# Mutating a nanobody against RimM

The target was the ribosome maturation factor RimM from Peptoniphilaceae.

Target sequence: MKKLSDFSIIGKIINTRGIKGELKVQPVNEDLARFYELESVFVGENLEEFEILKISDNNKFIFMSFRDYENINDVLHLKGENIYVHDTRRVELKENQFFVDDIIGSKVVNTENIVLGIIIDIIENPANDVYVLEDEKRVRSFIPAVKAFIKKVDTENKVIVIDPIEGMIN

Starting nanobody, numbered sequentially along the chain: QVQLQESGGGLVQPGGSLRLSCAASGSISSIRIAGWYRQAPGKQREPVAISFPGGSTVYAEPVKGRFTISRDNAQNKVYLQMNSLKPEDTAVYYCWLLLYGEDRVSWGQGTQVTVSS

The two are predicted to dock like this:
Amino acid sequence: MKKLSDFSIIGKIINTRGIKGELKVQPVNEDLARFYELESVFVGENLEEFEILKISDNNKFIFMSFRDYENINDVLHLKGENIYVHDTRRVELKENQFFVDDIIGSKVVNTENIVLGIIIDIIENPANDVYVLEDEKRVRSFIPAVKAFIKKVDTENKVIVIDPIEGMIN
Amino acid sequence: QVQLQESGGGLVQPGGSLRLSCAASGSISSIRIAGWYRQAPGKQREPVAISFPGGSTVYAEPVKGRFTISRDNAQNKVYLQMNSLKPEDTAVYYCWLLLYGEDRVSWGQGTQVTVSS
Repeated sequence: MKKLSDFSIIGKIINTRGIKGELKVQPVNEDLARFYELESVFVGENLEEFEILKISDNNKFIFMSFRDYENINDVLHLKGENIYVHDTRRVELKENQFFVDDIIGSKVVNTENIVLGIIIDIIENPANDVYVLEDEKRVRSFIPAVKAFIKKVDTENKVIVIDPIEGMIN
Repeated sequence: QVQLQESGGGLVQPGGSLRLSCAASGSISSIRIAGWYRQAPGKQREPVAISFPGGSTVYAEPVKGRFTISRDNAQNKVYLQMNSLKPEDTAVYYCWLLLYGEDRVSWGQGTQVTVSS
């Protein structure tokens, strides 16, 4: 159950741009980079979730479009609405570095529980950390710590589940 | 359907420079994360560089300080500037992209870089 009090405003949709569903967003502050860290946002007091399809900026405004909302007529009703993120996700993004000691040494498996290797290092990066995976042949892969790749992190059992990333892992 | 085309590879002397380009085309969303891998003859692919949203970058140790990844989000292009090239940099270089709204990477076909005296 989504409650508005669990969410924080990060911007406001102030206009549309073009005819292909792009929205002009006024950020609440000058930290435009945080928008690029998001995979989805919530819009309006109903907290409807939208997956980001395209995103850009002109140093002042964010321009974004949503998956499955690629015509201006699909998004006109969003004009004037606030954009929210869940407070939990904000906190996790700010505090990712506390997982370093819990992540290094973790066994990595795919979604079929096949062992792919062990995390031997984390490269810290403001946008997303990069896990360094080493397989049994000592071949190293860089795995960005994003939901597209990282499906589960079990710090108690030191297991990380990833979706197979063809070409990045042997 | 995203299609990636690398260009800019070639033969260069040690100490030289090359700039690789990767152009994405098709019905595509914005580039979220982009990077380069390389594969030397007889070896497994290895990471080279990653470009993240907001301008941050990560480099593999052998190329740090010599290679620079960059991107042009408006044109959906990714670049790799390679300076101070060494024979050890000889490889096929592959670009890859993760686009917004997708959960799988797209790979290019590769461009050959040969560093030889």

All structures and effects described here were computed and, though plausible, remain unverified by measurement.

## I33L + F52V

With I33L + F52V, the nanobody was predicted to grip RimM far worse, and the starting design remained the current lead. Its Ile33, in CDR1, had packed against RimM's Pro144 and Val146, while Phe52, in CDR2, covered Asn125, Ala127, Asn128, Val130 and Pro144. Valine probably could not span that surface, but the mutant had no reliable pose to inspect.

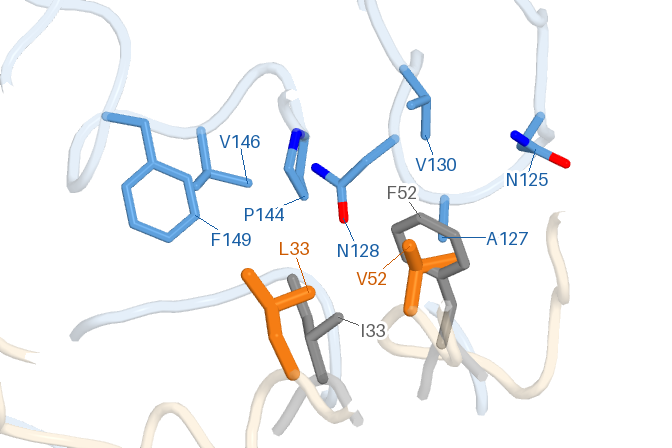
I33L + F52V near RimM's Asn125, Val130, Pro144 and Val146, with old side chains gray, new ones orange and target residues blue. Dashes in these pictures mark polar contacts in a single prediction; the discussion ignores those that don't recur across predictions.

## S30G + R104Y

Carrying S30G + R104Y, the nanobody was predicted to bind better and became the current lead. In CDR1, Ser30 had hydrogen-bonded to the backbone of RimM's Leu53 and Ile55; in CDR3, Arg104 had only grazed the target. Neither replacement made a lasting contact. The gain may have come indirectly, as framework residues Gln44 and Arg45 reached RimM's Asn170 and CDR2's Ile50 reached Pro144.

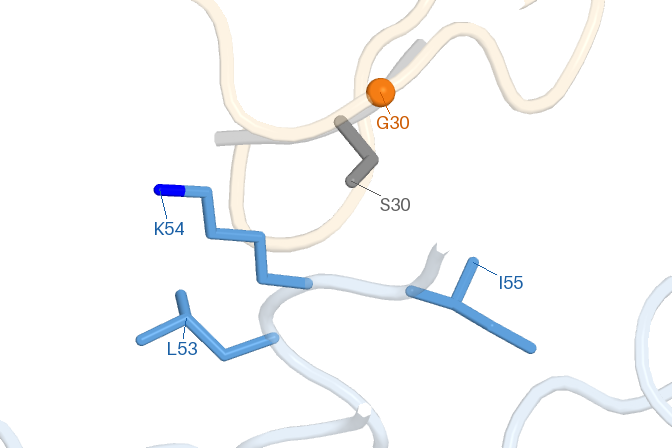
S30G beside RimM's Leu53, Lys54 and Ile55.

## Y104R + V105A

Predicted affinity after Y104R + V105A stood level with that of the current lead, which was kept. In CDR3, the restored arginine formed a salt bridge with RimM's Asp163, and Ala105 met Phe149 and Ile165 as valine had. The charge pair may have added little, or offset the smaller hydrophobic side chain.

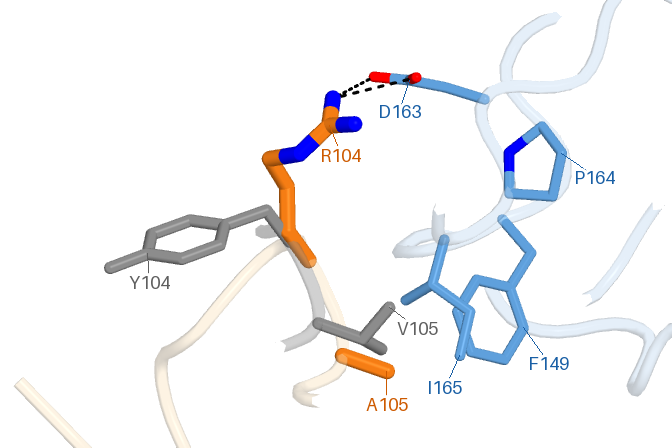
Y104R + V105A near RimM's Phe149, Asp163 and Ile165.

## I28P + G54T

By the model's reckoning, I28P + G54T was a loss for binding, and it was discarded. CDR1 position 28 had no stable target contact before or after. In CDR2, Gly54 had brushed RimM's Tyr36 and Glu37, and threonine merely brushed Glu37 and Ala127. These contacts did not explain the loss.

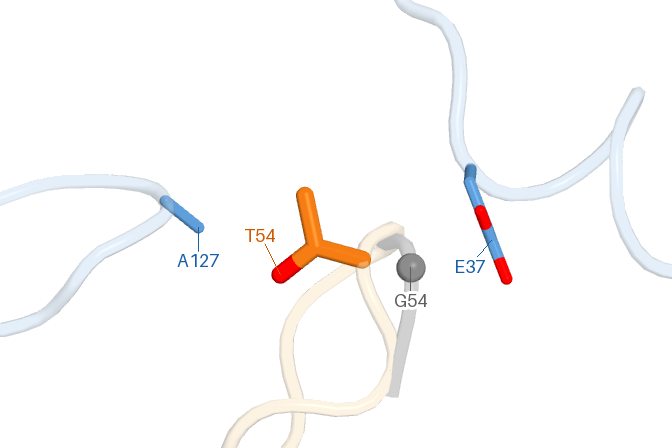
G54T near RimM's Glu37 and Ala127, with the old binder laid onto the new pose.

## F52N + E102S

With F52N + E102S, the modelled grip was much weaker, so the current lead stayed. The nanobody's Asn52 hydrogen-bonded to RimM's Asn128 but gave up the ring's broad packing, and Ile50 lost the target's Pro144. CDR3 position 102 remained peripheral, making the missing ring the likelier cause.

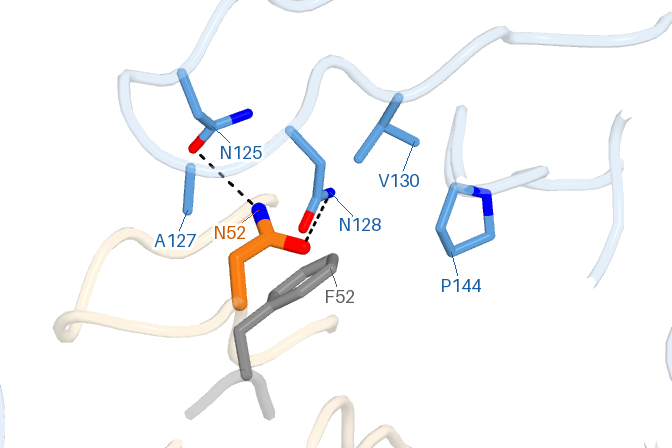
F52N among RimM's Asn125, Ala127, Asn128, Val130 and Pro144.

## I50T + G54V

Carrying I50T + G54V, the nanobody was expected to bind far worse and was set aside. Ile50 had rested on RimM's Val130, Phe142 and Pro144, a greasy patch presumably ill suited to the smaller, polar threonine. Valine also added bulk at the nanobody's Gly54. Without a dependable pose, the mechanism remained uncertain.

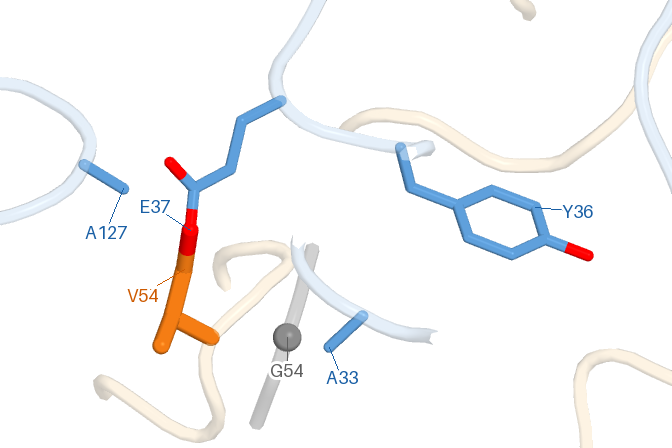
G54V near RimM's Ala33, Tyr36, Glu37 and Ala127.

## I33M + V105L

Computed affinity after I33M + V105L fell below that of the current lead, which was retained. Both longer side chains reached further: Met33 added RimM's Val146 to Pro144, and Leu105 added Met168 to Phe149 and Ile165. However, the nanobody's Phe52 lost Pro144 and its Trp96 lost Ile165, suggesting that the new bulk disturbed existing packing.

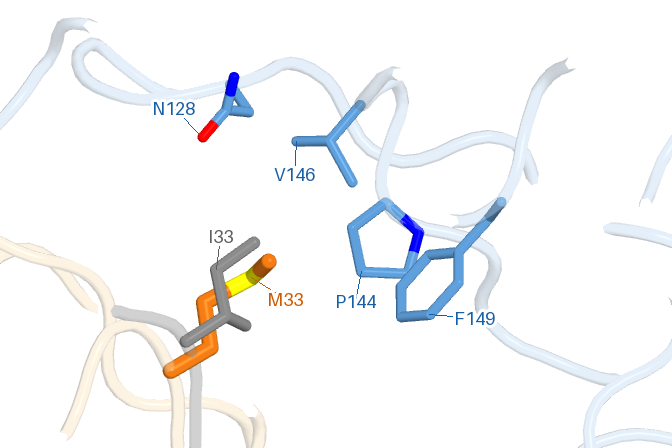
I33M near RimM's Pro144, Val146 and Phe149.

## I33V + G54I

In the model, I33V + G54I was a large loss for binding and was dropped. The shorter Val33 nearly let go of RimM's Pro144, while Ile54 packed against the target's Ala33, Glu37, Pro126 and Ala127. That extra contact evidently did not ensure a better fit, and may have strained CDR2.

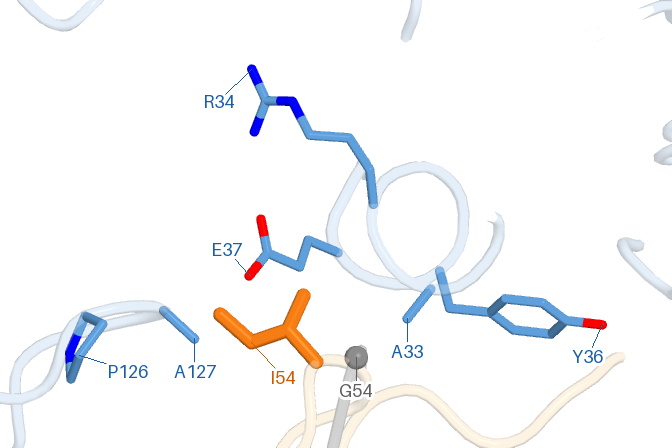
G54I near RimM's Ala33, Glu37, Pro126 and Ala127.

## S29P + T57A

With S29P + T57A, the predicted grip improved, and this mutant became the current lead. Proline gave up Ser29's contact with RimM's Lys54, while CDR2 position 57 still only skimmed Asn125. Elsewhere, the nanobody's Tyr100 gained packing against the target's Tyr36. Proline may have steadied CDR1, though neither mutation was tested alone.

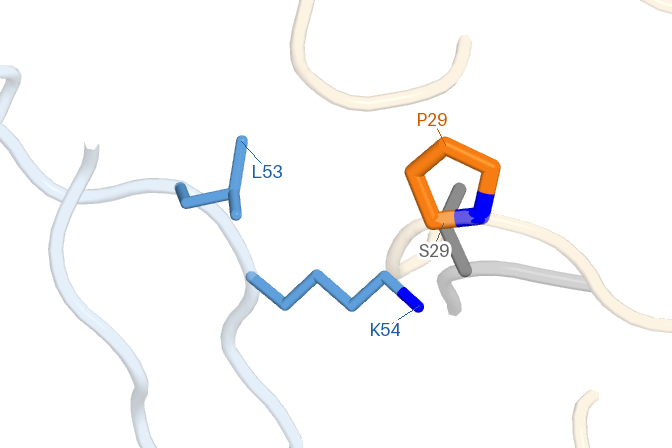
S29P beside RimM's Leu53 and Lys54.

## E102D

Carrying E102D, the nanobody was predicted to bind like the current lead, so glutamate stayed. Glu102 had packed against RimM's Ala148. The shorter aspartate instead formed a salt bridge with the target's Arg67 but also approached Glu51, so attraction and repulsion may have cancelled.

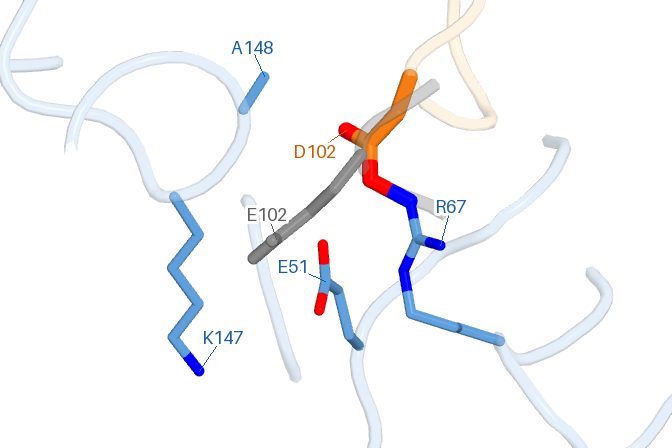
E102D near RimM's Glu51, Arg67 and Ala148.

## I33Y + F52A

Modelled affinity after I33Y + F52A lay far below that of the current lead, and the pair was rejected. Tyr33 kept isoleucine's contacts with RimM's Pro144 and Val146, but Ala52 scarcely reached Asn125. The nanobody's Pro53 and Tyr100 also lost their packing on the target's Tyr36. A ring at position 33 apparently could not replace the one at 52.

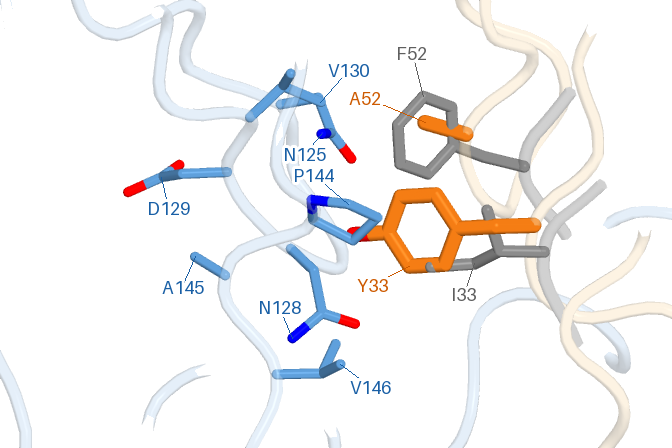
I33Y + F52A near RimM's Asn125, Val130, Pro144 and Val146.

## G54S + A57S

The prediction made G54S + A57S a heavy loss for binding, leaving the current lead in place. Ser54 packed against RimM's Glu37, where glycine had only grazed Ala33, and position 57 stayed marginal. The nanobody's Arg32 lost the target's Val146, and Trp107 lost Ile165. Since even serine fared poorly, position 54 may have needed glycine's backbone freedom, although every substitution there came with another mutation.

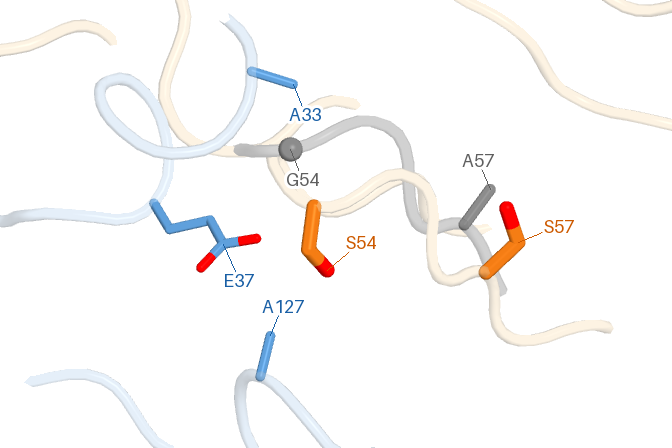
G54S + A57S near RimM's Ala33, Glu37 and Ala127.

## R32M + F52I

With R32M + F52I, the computed grip was far poorer, and neither mutation was kept. Methionine removed the charge from CDR1's Arg32, which had packed against RimM's Val146. Isoleucine kept position 52 hydrophobic but lacked the flat ring, hinting that shape mattered there. No trustworthy pose emerged to test this.

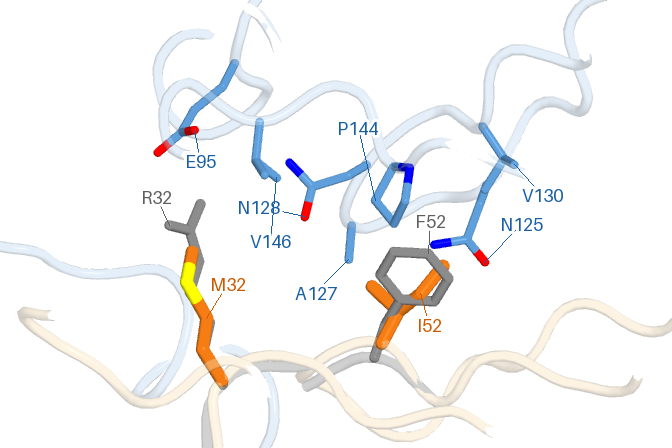
R32M + F52I near RimM's Asn125, Val130 and Val146, with the mutant laid onto the earlier design's pose.

## L97Y + L98I

Carrying L97Y + L98I in CDR3, the nanobody was expected to bind worse than the current lead and was not pursued. Tyr97 lost leucine's faint contact with RimM's Ile165, while Ile98 kept Phe149 but lost Ala148. The nanobody's Arg32 and Ile33 also slipped off Val146 and Pro144, respectively. Either the bulky ring or isoleucine's branching could have shifted the fit.

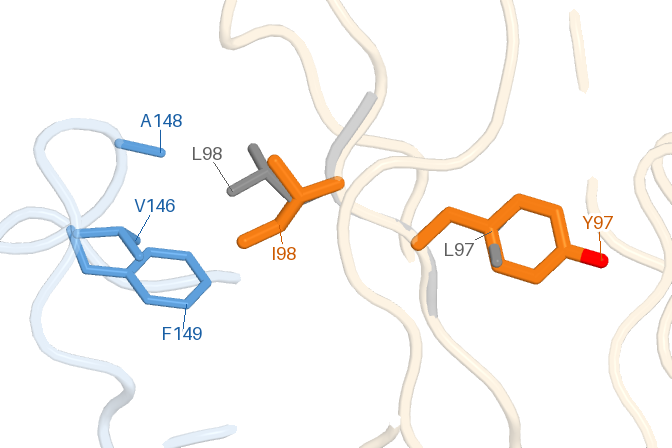
L97Y + L98I near RimM's Val146, Ala148 and Phe149, with the old binder laid onto the new pose.

## V58E

Predicted affinity after V58E dropped far below that of the current lead, so valine stayed. This CDR2 residue had nestled against RimM's Ile123, Asn125, Val130 and Phe142. The mutant yielded no credible pose, probably because burying a carboxylate on so hydrophobic a surface strips away water without supplying an opposite charge.

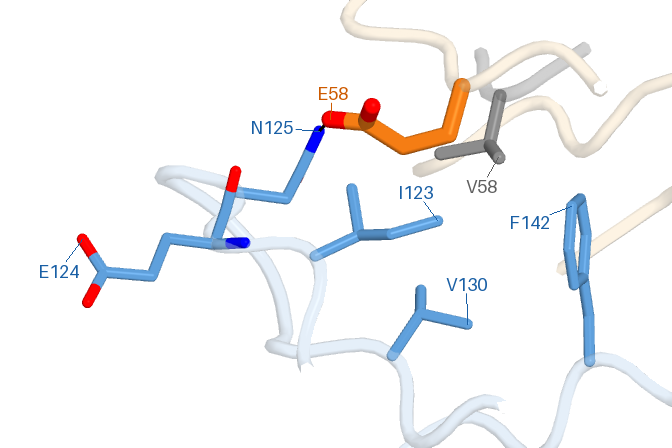
V58E among RimM's Ile123, Asn125, Val130 and Phe142.

## Y100P

As modelled, Y100P was a large gain for binding, and the mutant became the current lead. In CDR3, Tyr100 had packed against RimM's Tyr36 and Ile55 and hydrogen-bonded to the Tyr36 backbone. Proline kept only Ile55, but the nanobody's Arg32 now packed against Tyr36 and formed a salt bridge with Glu37. Removing the bulky ring perhaps made room for arginine, while proline stiffened the loop. The gain came despite Ile33 and Phe52 leaving the target's Pro144 and Val58 leaving Val130.

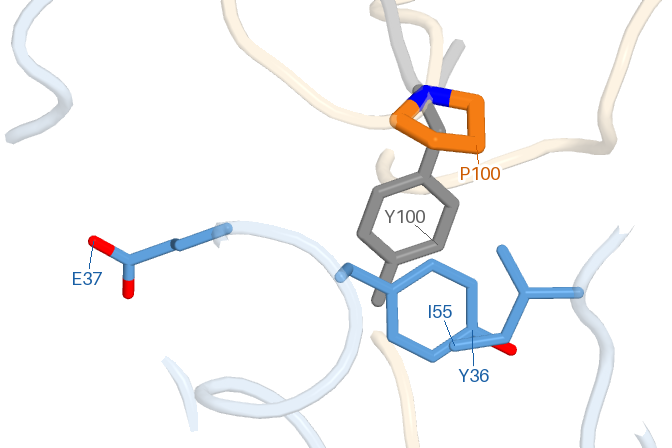
Y100P near RimM's Tyr36, Glu37 and Ile55.

## The resulting nanobody

The best design combined S29P + S30G + T57A + Y100P + R104Y. It had a confidently modelled interface and was predicted to bind far better than the start.

Final sequence: QVQLQESGGGLVQPGGSLRLSCAASGSIPGIRIAGWYRQAPGKQREPVAISFPGGSAVYAEPVKGRFTISRDNAQNKVYLQMNSLKPEDTAVYYCWLLLPGEDYVSWGQGTQVTVSS

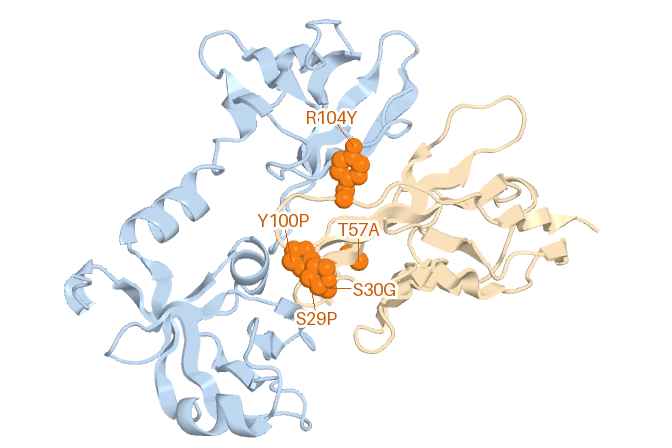
The whole final complex, with RimM pale blue, the nanobody pale orange and side chains that differ from the start as orange spheres.

## What RimM wanted from a binder

The predictions favored hydrophobic Ile50 and Val58 and aromatic Phe52 over the RimM surface formed by Ile123, Asn125, Val130, Phe142 and Pro144. The nanobody's Tyr37, Trp96 and Trp107, never varied, supplied further aromatic packing around the target's Met168, and Tyr104 finally settled against Phe149 and Ile165. Near RimM's Tyr36, Glu37 and Ile55, the favored arrangement was a compact proline at position 100 with a positive Arg32 reaching the glutamate.

The clearest thing to avoid was a negative charge at position 58. Paired mutations also argued, less firmly, against replacing Phe52, Gly54 or Ile33, making position 50 polar, or altering Leu97 and Leu98. New contacts at positions 54, 102 and 105 brought no predicted benefit in the mutants tried, whereas every improvement coincided with new contacts made by unchanged residues.